# Mutating a nanobody against a bacterial ABC transporter

The target is an ABC transporter from *Proteiniborus ethanoligenes*, possibly just one domain of it.

Target sequence: MRQDAILFEDTLRNNITMYQDVPDEKVISILSKVGLDSYANHDSLDMLILEGGTNLSGGEKRRVTLARSCLYS

Starting nanobody, numbered sequentially rather than by an antibody scheme: QVQLQESGGGLVQAGGSLRLSCAASGRTRYLANVGWFRQAPGKEREFVAAVGWNSDSTYYADSVKGRFTISRDNAKNTVFLQMNSLKPEDTAVYYCAGSPRFSLSPEEEEYEYWGKGTQVTVSS

Modelled complex:
């Protein structure tokens, strides 16, 4: 349906967890699952996503939104 | 606003080694990766290597693979380019460049922040 769920200017962590209290280890596991292995580590969780995900490729945007979906399913 | 400052350039004999440093300051939260480019006299500026600002991902041009190593230190505000087995062909001005994009890229157009450059001269 939608490829680009709303991404907002905040960390990769917050864009995935939507501010829920989720252990970093779980977020990292989900990042690996969706094919974002390069960012599946503690340091990368603090990387900044810009408004609308403008600093991400289309594939990266899709995978970050997929990671968000996987967290809650 | 991100500011990048290169250091460590100089004159070195062929076969020698040199380590370049790139210190970042300002709004470094906007950096997602840092790369090195170089421009030799009479040539176009070319990609050398890039590393993630917050990750272990690296990417090297074929011409330097196996000889150069890009890394970042524990403080996270400095990126290094360790250059081993230097050749006269490596003589160039080396530029540090920063990008807010997550993916590493050899394309200079994807880098938004640039240092002033540091000269590396390799003599025979």
């Amino acid at each position: 349906m939608r490829q680009d769920a709303i991404l907002f200017e905040d960390t990769l962590r917050n864009n995935i967890t939507m501010y829920q209290d989720v252990p970093d280890e779980k977020v990292i596991s989900i990042l690996s699952k969706v094919g974002l292995d390069s960012y599946a580590n503690h340091d990368s969780l603090d990387m900044l996503i810009l408004e609308g995900g403008t600093n991400l490729s289309g594939g990266e945007k899709r995978r970050v939104t997929l990671a968000r979906s996987c967290l809650y399913s | 606003q991100v500011q990048l400052q290169e250091s460590g350039g100089g004159l070195v004999q062929a076969g020698g080694s040199l380590r370049l440093s790139c210190a970042a300051s300002g709004r470094t939260r906007y950096l997602a990766n840092v790369g090195w480019f170089r421009q030799a006299p009479g040539k176009e500026r070319e990609f050398v290597a890039a590393v993630g600002w917050n990750s272990d991902s690296t990417y090297y041009a074929d011409s330097v693979k196996g000889r150069f190593t890009i890394s970042r230190d524990n403080a996270k505000n400095t990126v290094f380019l360790q250059m081993n087995s230097l050749k006269p062909e490596d003589t160039a001005v080396y530029y540090c460049a920063g990008s807010p994009r997550f993916s590493l890229s050899p394309e200079e157009e994807e880098y938004e922040y640039w240092g002033k450059g540091t000269q590396v001269t390799v003599s025979s």

Every structure and binding outcome here is a computed prediction, not a measurement.

## F102L + S103D

What do leucine and aspartate do in the nanobody's CDR3 loop? Predicted affinity falls sharply relative to the starting design, our first template.

The nanobody's F102 nestles among target loop residues Y39, M47, L48, I49 and L56, while its backbone hydrogen-bonds to Y39 and N55. The mutant cannot be placed reliably on the target. Leucine may underfill this hydrophobic patch, and aspartate may repel the target's E60, which S103 only brushes.

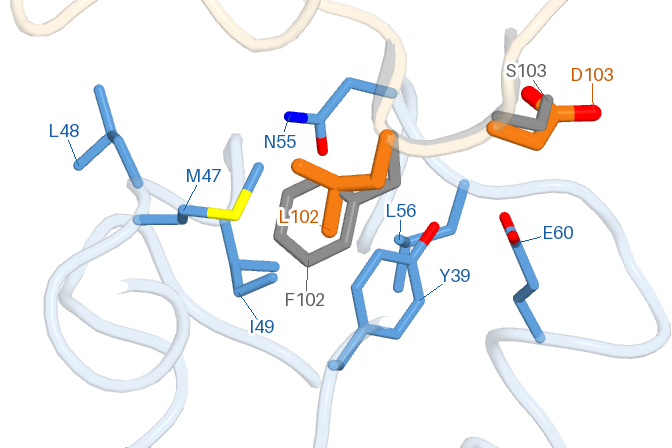
F102L + S103D near target Y39, I49 and E60, with old side chains gray, new ones orange and target residues blue. Only one of the repeated predictions is pictured each time, with dashes for its possible hydrogen bonds; the discussion ignores those that don't recur across predictions.

## P100V + L104I

How do two branched side chains fare in CDR3? Predicted binding is essentially unchanged, and the template stays.

V100 keeps proline's backbone hydrogen bond to target N55 and adds contact with target L50, without evident net benefit. Neither leucine nor isoleucine at 104 touches the target consistently.

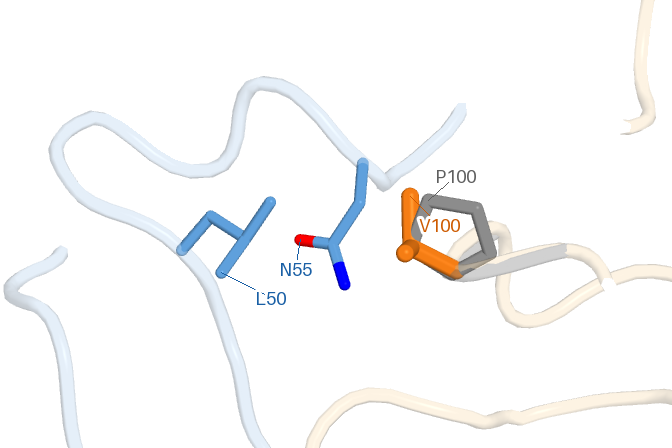
P100V beside target L50 and N55.

## R29W + S103K

What if CDR1 takes a tryptophan and CDR3 a lysine? Predicted binding is greatly reduced.

Both original residues are peripheral: R29 grazes target E9 and L48, and S103 grazes target Y39 and E60. Such light contacts do not explain the drop, and the mutant's binding position is too uncertain to help.

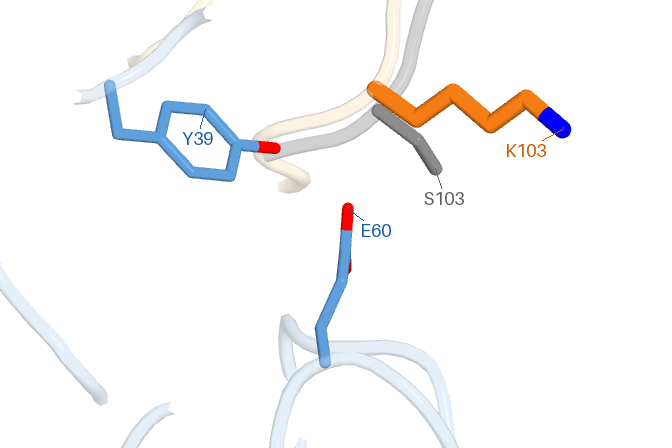
S103K beside target Y39 and E60.

## Y30F + F102L

How does the nanobody respond to trimming two aromatic residues? Its predicted affinity is far lower.

In CDR1, Y30 hydrogen-bonds to target E9 and rests against L48 and L50. Phenylalanine lacks the hydroxyl for that bond, while F102L removes the ring from the hydrophobic patch. No dependable complex emerges, and either loss could be responsible.

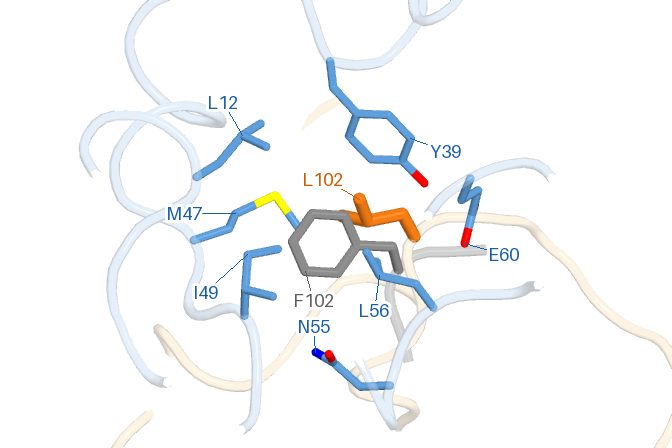
F102L among target residues including Y39, M47, I49 and L56.

## N54Y + S57R

What comes of larger side chains in CDR2? Predicted affinity rises, and this mutant becomes the template.

Y54 retains asparagine's contacts with target D43 and M47 and also reaches the helical residue D46. R57 settles against target S38, which serine hardly reached. The longer side chains plausibly cover more surface, though their contributions cannot be separated.

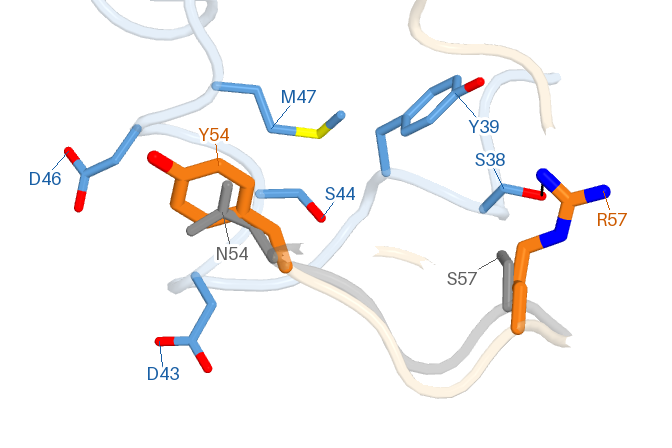
N54Y + S57R with target S38, D43, D46 and M47.

## Y54N + S105T

What happens when asparagine returns to 54, alongside a threonine in CDR3? Predicted binding is reduced.

N54 still meets target D43 and M47 but loses D46. Position 105 makes no lasting contact before or after, so losing the tyrosine is the likelier cause.

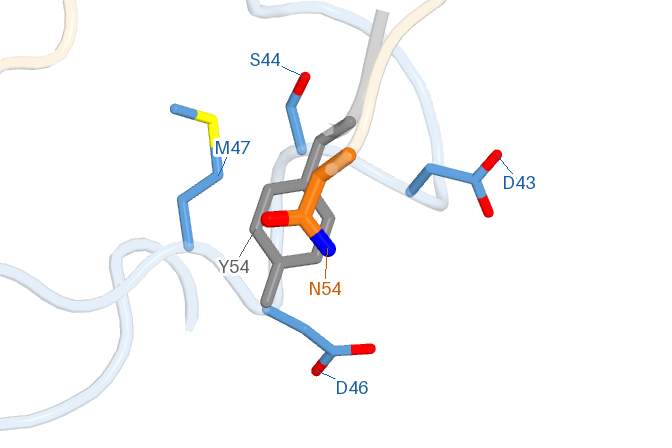
Y54N beside target D43, S44, D46 and M47.

## S55G + P100V

How does valine at 100 fare when paired with glycine in CDR2? Predicted binding is improved, and both mutations enter the template.

Where S55 only skimmed target S44, G55 makes a backbone hydrogen bond to target D43. V100 again adds target L50 while keeping the bond to N55. Elsewhere, the nanobody's R57 gains contact with target Y39, and its framework residue R72 forms a salt bridge with D43.

Glycine's flexibility may let CDR2 sit closer to the target helix. That would fit the earlier neutral mutant containing P100V, although S55G is never tested alone.

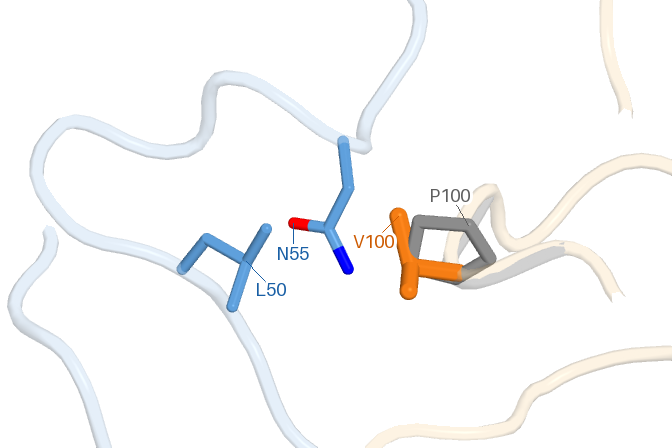
P100V with target residues L50 and N55.

## Y54S + R57S + F102L

What do two serines in CDR2 and a leucine in CDR3 bring? Predicted affinity falls steeply.

In the current template, Y54 lies against target D43, S44, D46 and M47, R57 against S38 and Y39, and F102 in the hydrophobic patch. Shrinking all three probably strips away too much packing, and the mutant has no well-defined placement.

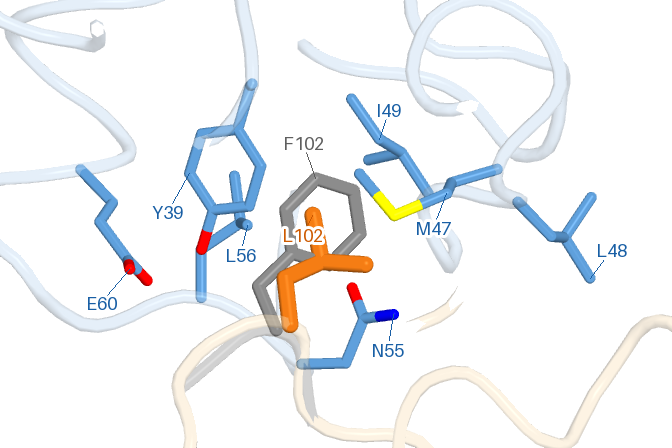
F102L amid target Y39, M47, L48, I49 and L56.

## Y54S + R57Y + R101L

What if CDR2 carries its tyrosine at 57 instead of 54, with leucine at 101? Predicted affinity is much lower.

The template's R101 only flanks target T54, N55 and L56, so the more obvious losses are Y54 and R57. The mutant's own contacts are uncertain, but keeping F102 is evidently not enough.

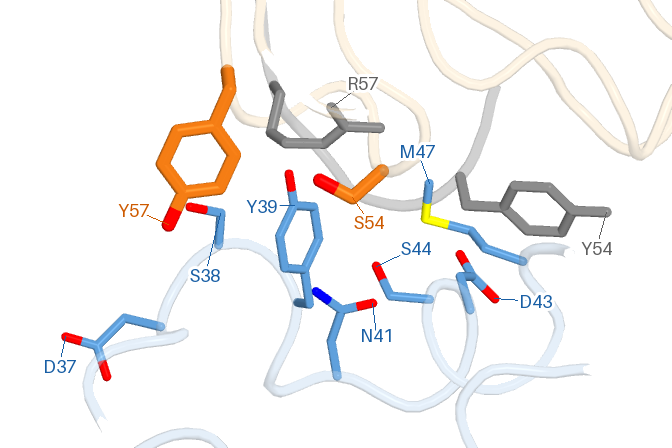
Y54S + R57Y near target S38, Y39, D43 and M47.

## R29Y + Y30F + F102S

Where does rearranging CDR1's aromatics lead, with serine at 102? Predicted binding is severely reduced.

R29 has only a glancing contact with target L48 to lose. However, Y30F removes the hydroxyl that bonds to target E9, and a small polar serine seems ill suited to F102's greasy surroundings. The modelled complex is too unreliable to apportion blame.

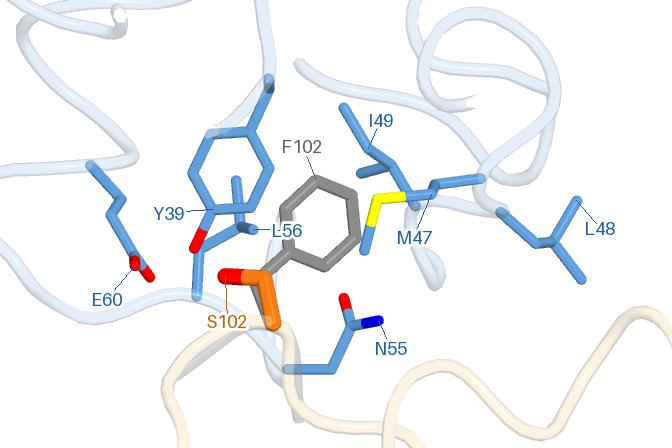
F102S overlaid on the template's pose, with target Y39, M47, I49 and L56.

## Y54G + S103P

What is the effect of glycine in CDR2 and proline in CDR3? Predicted affinity falls a long way.

G54 retains just a trace of contact with target D43. The template's S103 hydrogen-bonds to the target's helical E60, whereas proline, lacking a hydroxyl, merely leans on it.

The changes spread, too. Nanobody G55 and R72 lose their bonds to D43, and nanobody D56 comes close to that same aspartate, where the like charges probably repel. A new contact between nanobody W53 and target M47 does not appear to compensate.

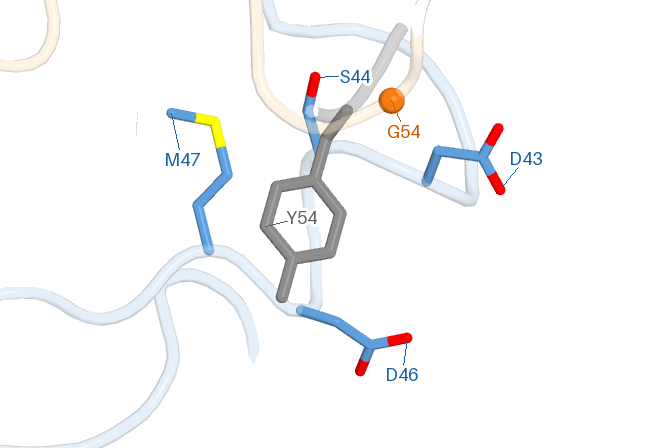
Y54G beside target D43, S44, D46 and M47.

## R101I + F102L

How do adjacent aliphatic residues perform in CDR3? Predicted binding is strongly reduced.

Isoleucine replaces an arginine lying loosely by target T54, N55 and L56, and no clear binding mode results. The mutation shared with several earlier drops is F102L, suggesting that hydrophobicity cannot substitute for a broad, flat ring.

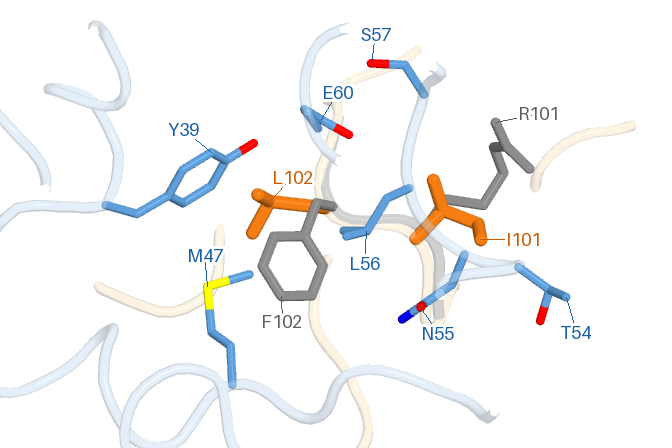
R101I + F102L overlaid on the template's pose, near target Y39, T54, N55 and L56.

## R101M + F102D

And what about methionine and aspartate at those positions? Predicted affinity is again far lower.

The mutant's placement is unresolved. R101 has little contact to give up, but burying a charge where F102 meets target M47, I49 and L56 would probably be costly.

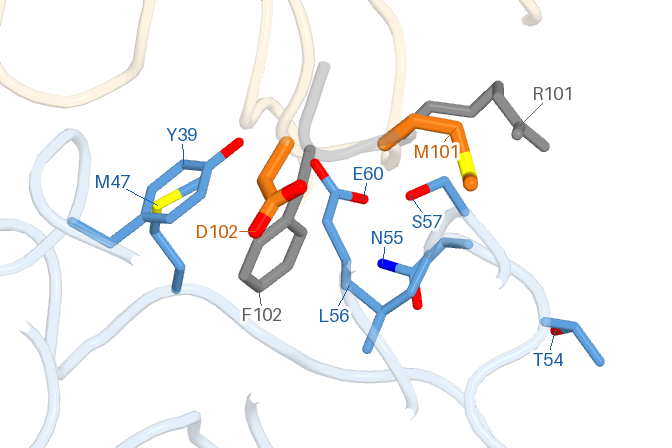
R101M + F102D overlaid on the template's pose, near target Y39, M47, N55 and L56.

## Y54G + G55S + R101L

What follows from shifting glycine from 55 to 54 and putting leucine at 101? Predicted binding is reduced by a wide margin.

The mutant gives up both the tyrosine covering the target helix and the glycine whose backbone bonds to target D43. Its contacts cannot be assigned with confidence, so a disrupted CDR2 is an inference, and R101L may contribute.

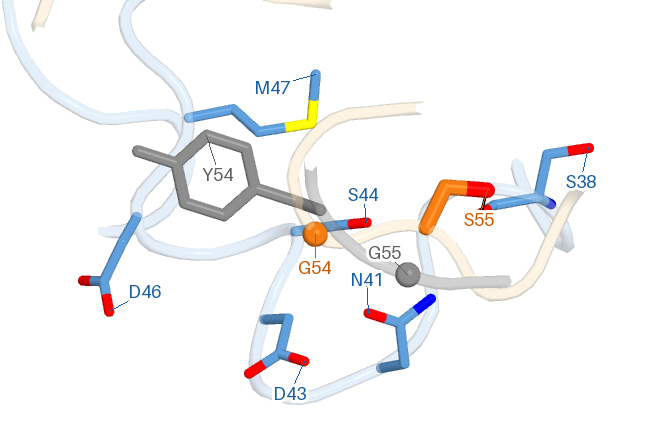
Y54G + G55S near target D43, S44, D46 and M47.

## W53H + R101W + F102Y

How does a different set of rings across CDR2 and CDR3 fare? Predicted affinity falls heavily.

W53 and R101 are marginal contacts in the template, near target D43 and N55 respectively. Tyrosine keeps the ring at 102, but its hydroxyl may not fit the patch, and W101 may crowd the loop. Without a trustworthy complex, both ideas remain tentative.

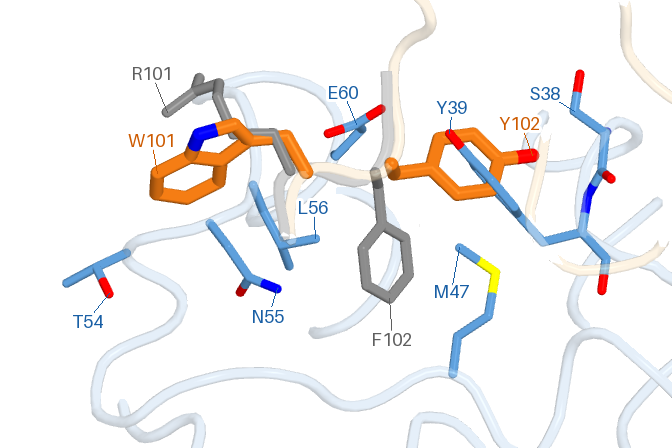
R101W + F102Y overlaid on the template's pose, near target Y39, M47, N55 and L56.

## F102L + S103Y

What if CDR3's aromatic ring moves one position along? Predicted affinity is much lower.

This replaces both the phenylalanine in the hydrophobic patch and the serine bonded to target E60. The mutant finds no convincing fit, suggesting that a ring at 103 cannot stand in for one at 102, or is itself too bulky.

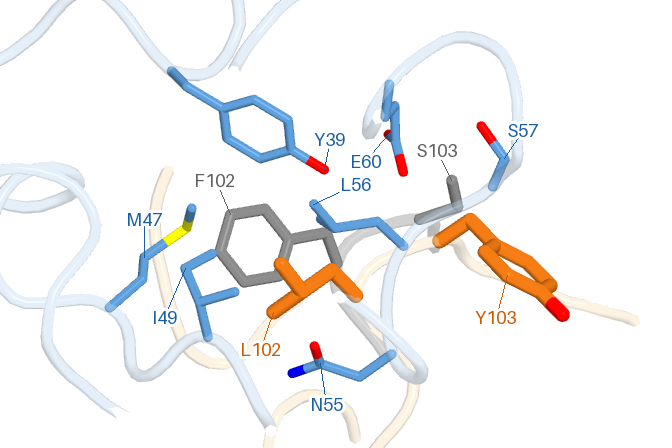
F102L + S103Y with target Y39, I49, L56 and E60.

## R101Q + L104I + E112D

What do glutamine, isoleucine and aspartate do together in CDR3? Predicted affinity is higher, and all three are carried forward.

Q101 sits against target N55, which the template's arginine only brushed. A shorter, neutral amide may suit this polar spot. Positions 104 and 112 have no persistent target contact before or after, though they could influence loop shape, so glutamine cannot take sole credit.

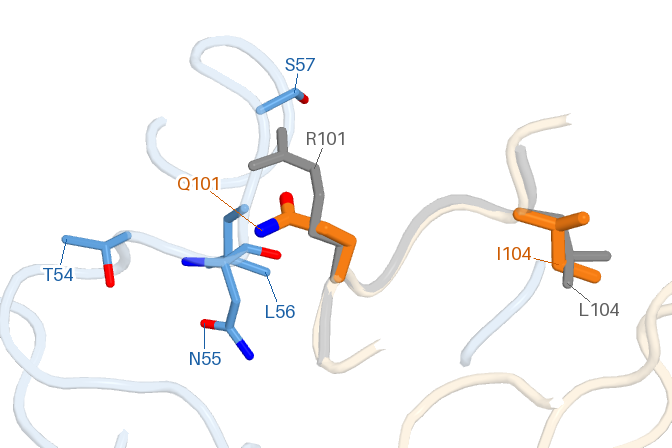
R101Q + L104I with target T54, N55, L56 and S57.

## What this target wants from a binder

The last mutant is the best overall, with predicted affinity far higher than the starting nanobody's. It carries N54Y + S55G + S57R + P100V + R101Q + L104I + E112D.

Final sequence: QVQLQESGGGLVQAGGSLRLSCAASGRTRYLANVGWFRQAPGKEREFVAAVGWYGDRTYYADSVKGRFTISRDNAKNTVFLQMNSLKPEDTAVYYCAGSVQFSISPEEEEYDYWGKGTQVTVSS

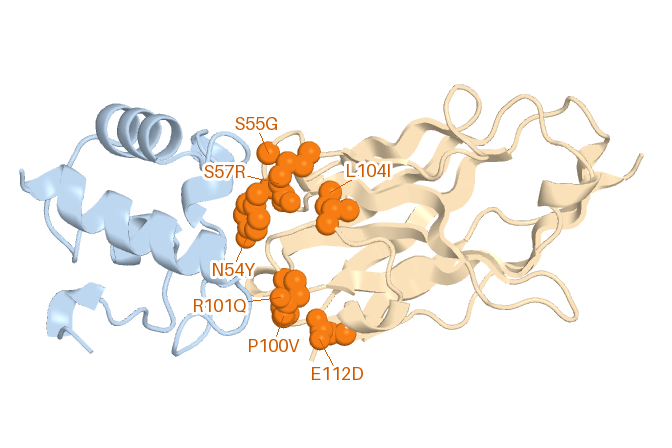
The final complex, with the target pale blue, the nanobody pale orange and side chains that differ from the start as orange spheres.

The predictions favor phenylalanine at nanobody position 102, set among target Y39, M47, L48, I49 and L56 and held by backbone hydrogen bonds. Beside it, they favor a small hydrogen-bonding serine at 103 for target E60, and accommodate valine at 100 against L50 and glutamine at 101 against N55. In CDR1, Y30 supplies a ring for target L48 and L50 and a hydroxyl for E9.

Around the target's D43, the preferred combination is a large aromatic tyrosine at 54, glycine at 55 and the framework's R72 as a salt-bridge partner. A long arginine at 57 reaches target S38 and Y39.

The predictions argue against replacing F102, shrinking Y54, removing Y30's hydroxyl, or putting a charged residue, a bulky one or proline at 103. Hydrophobic replacements at 101 also appear only in mutants with much lower predicted affinity. All of these mutations come with others, so the warnings are firmest for F102 and Y54, where the pattern repeats across different partners and agrees with the modelled contacts.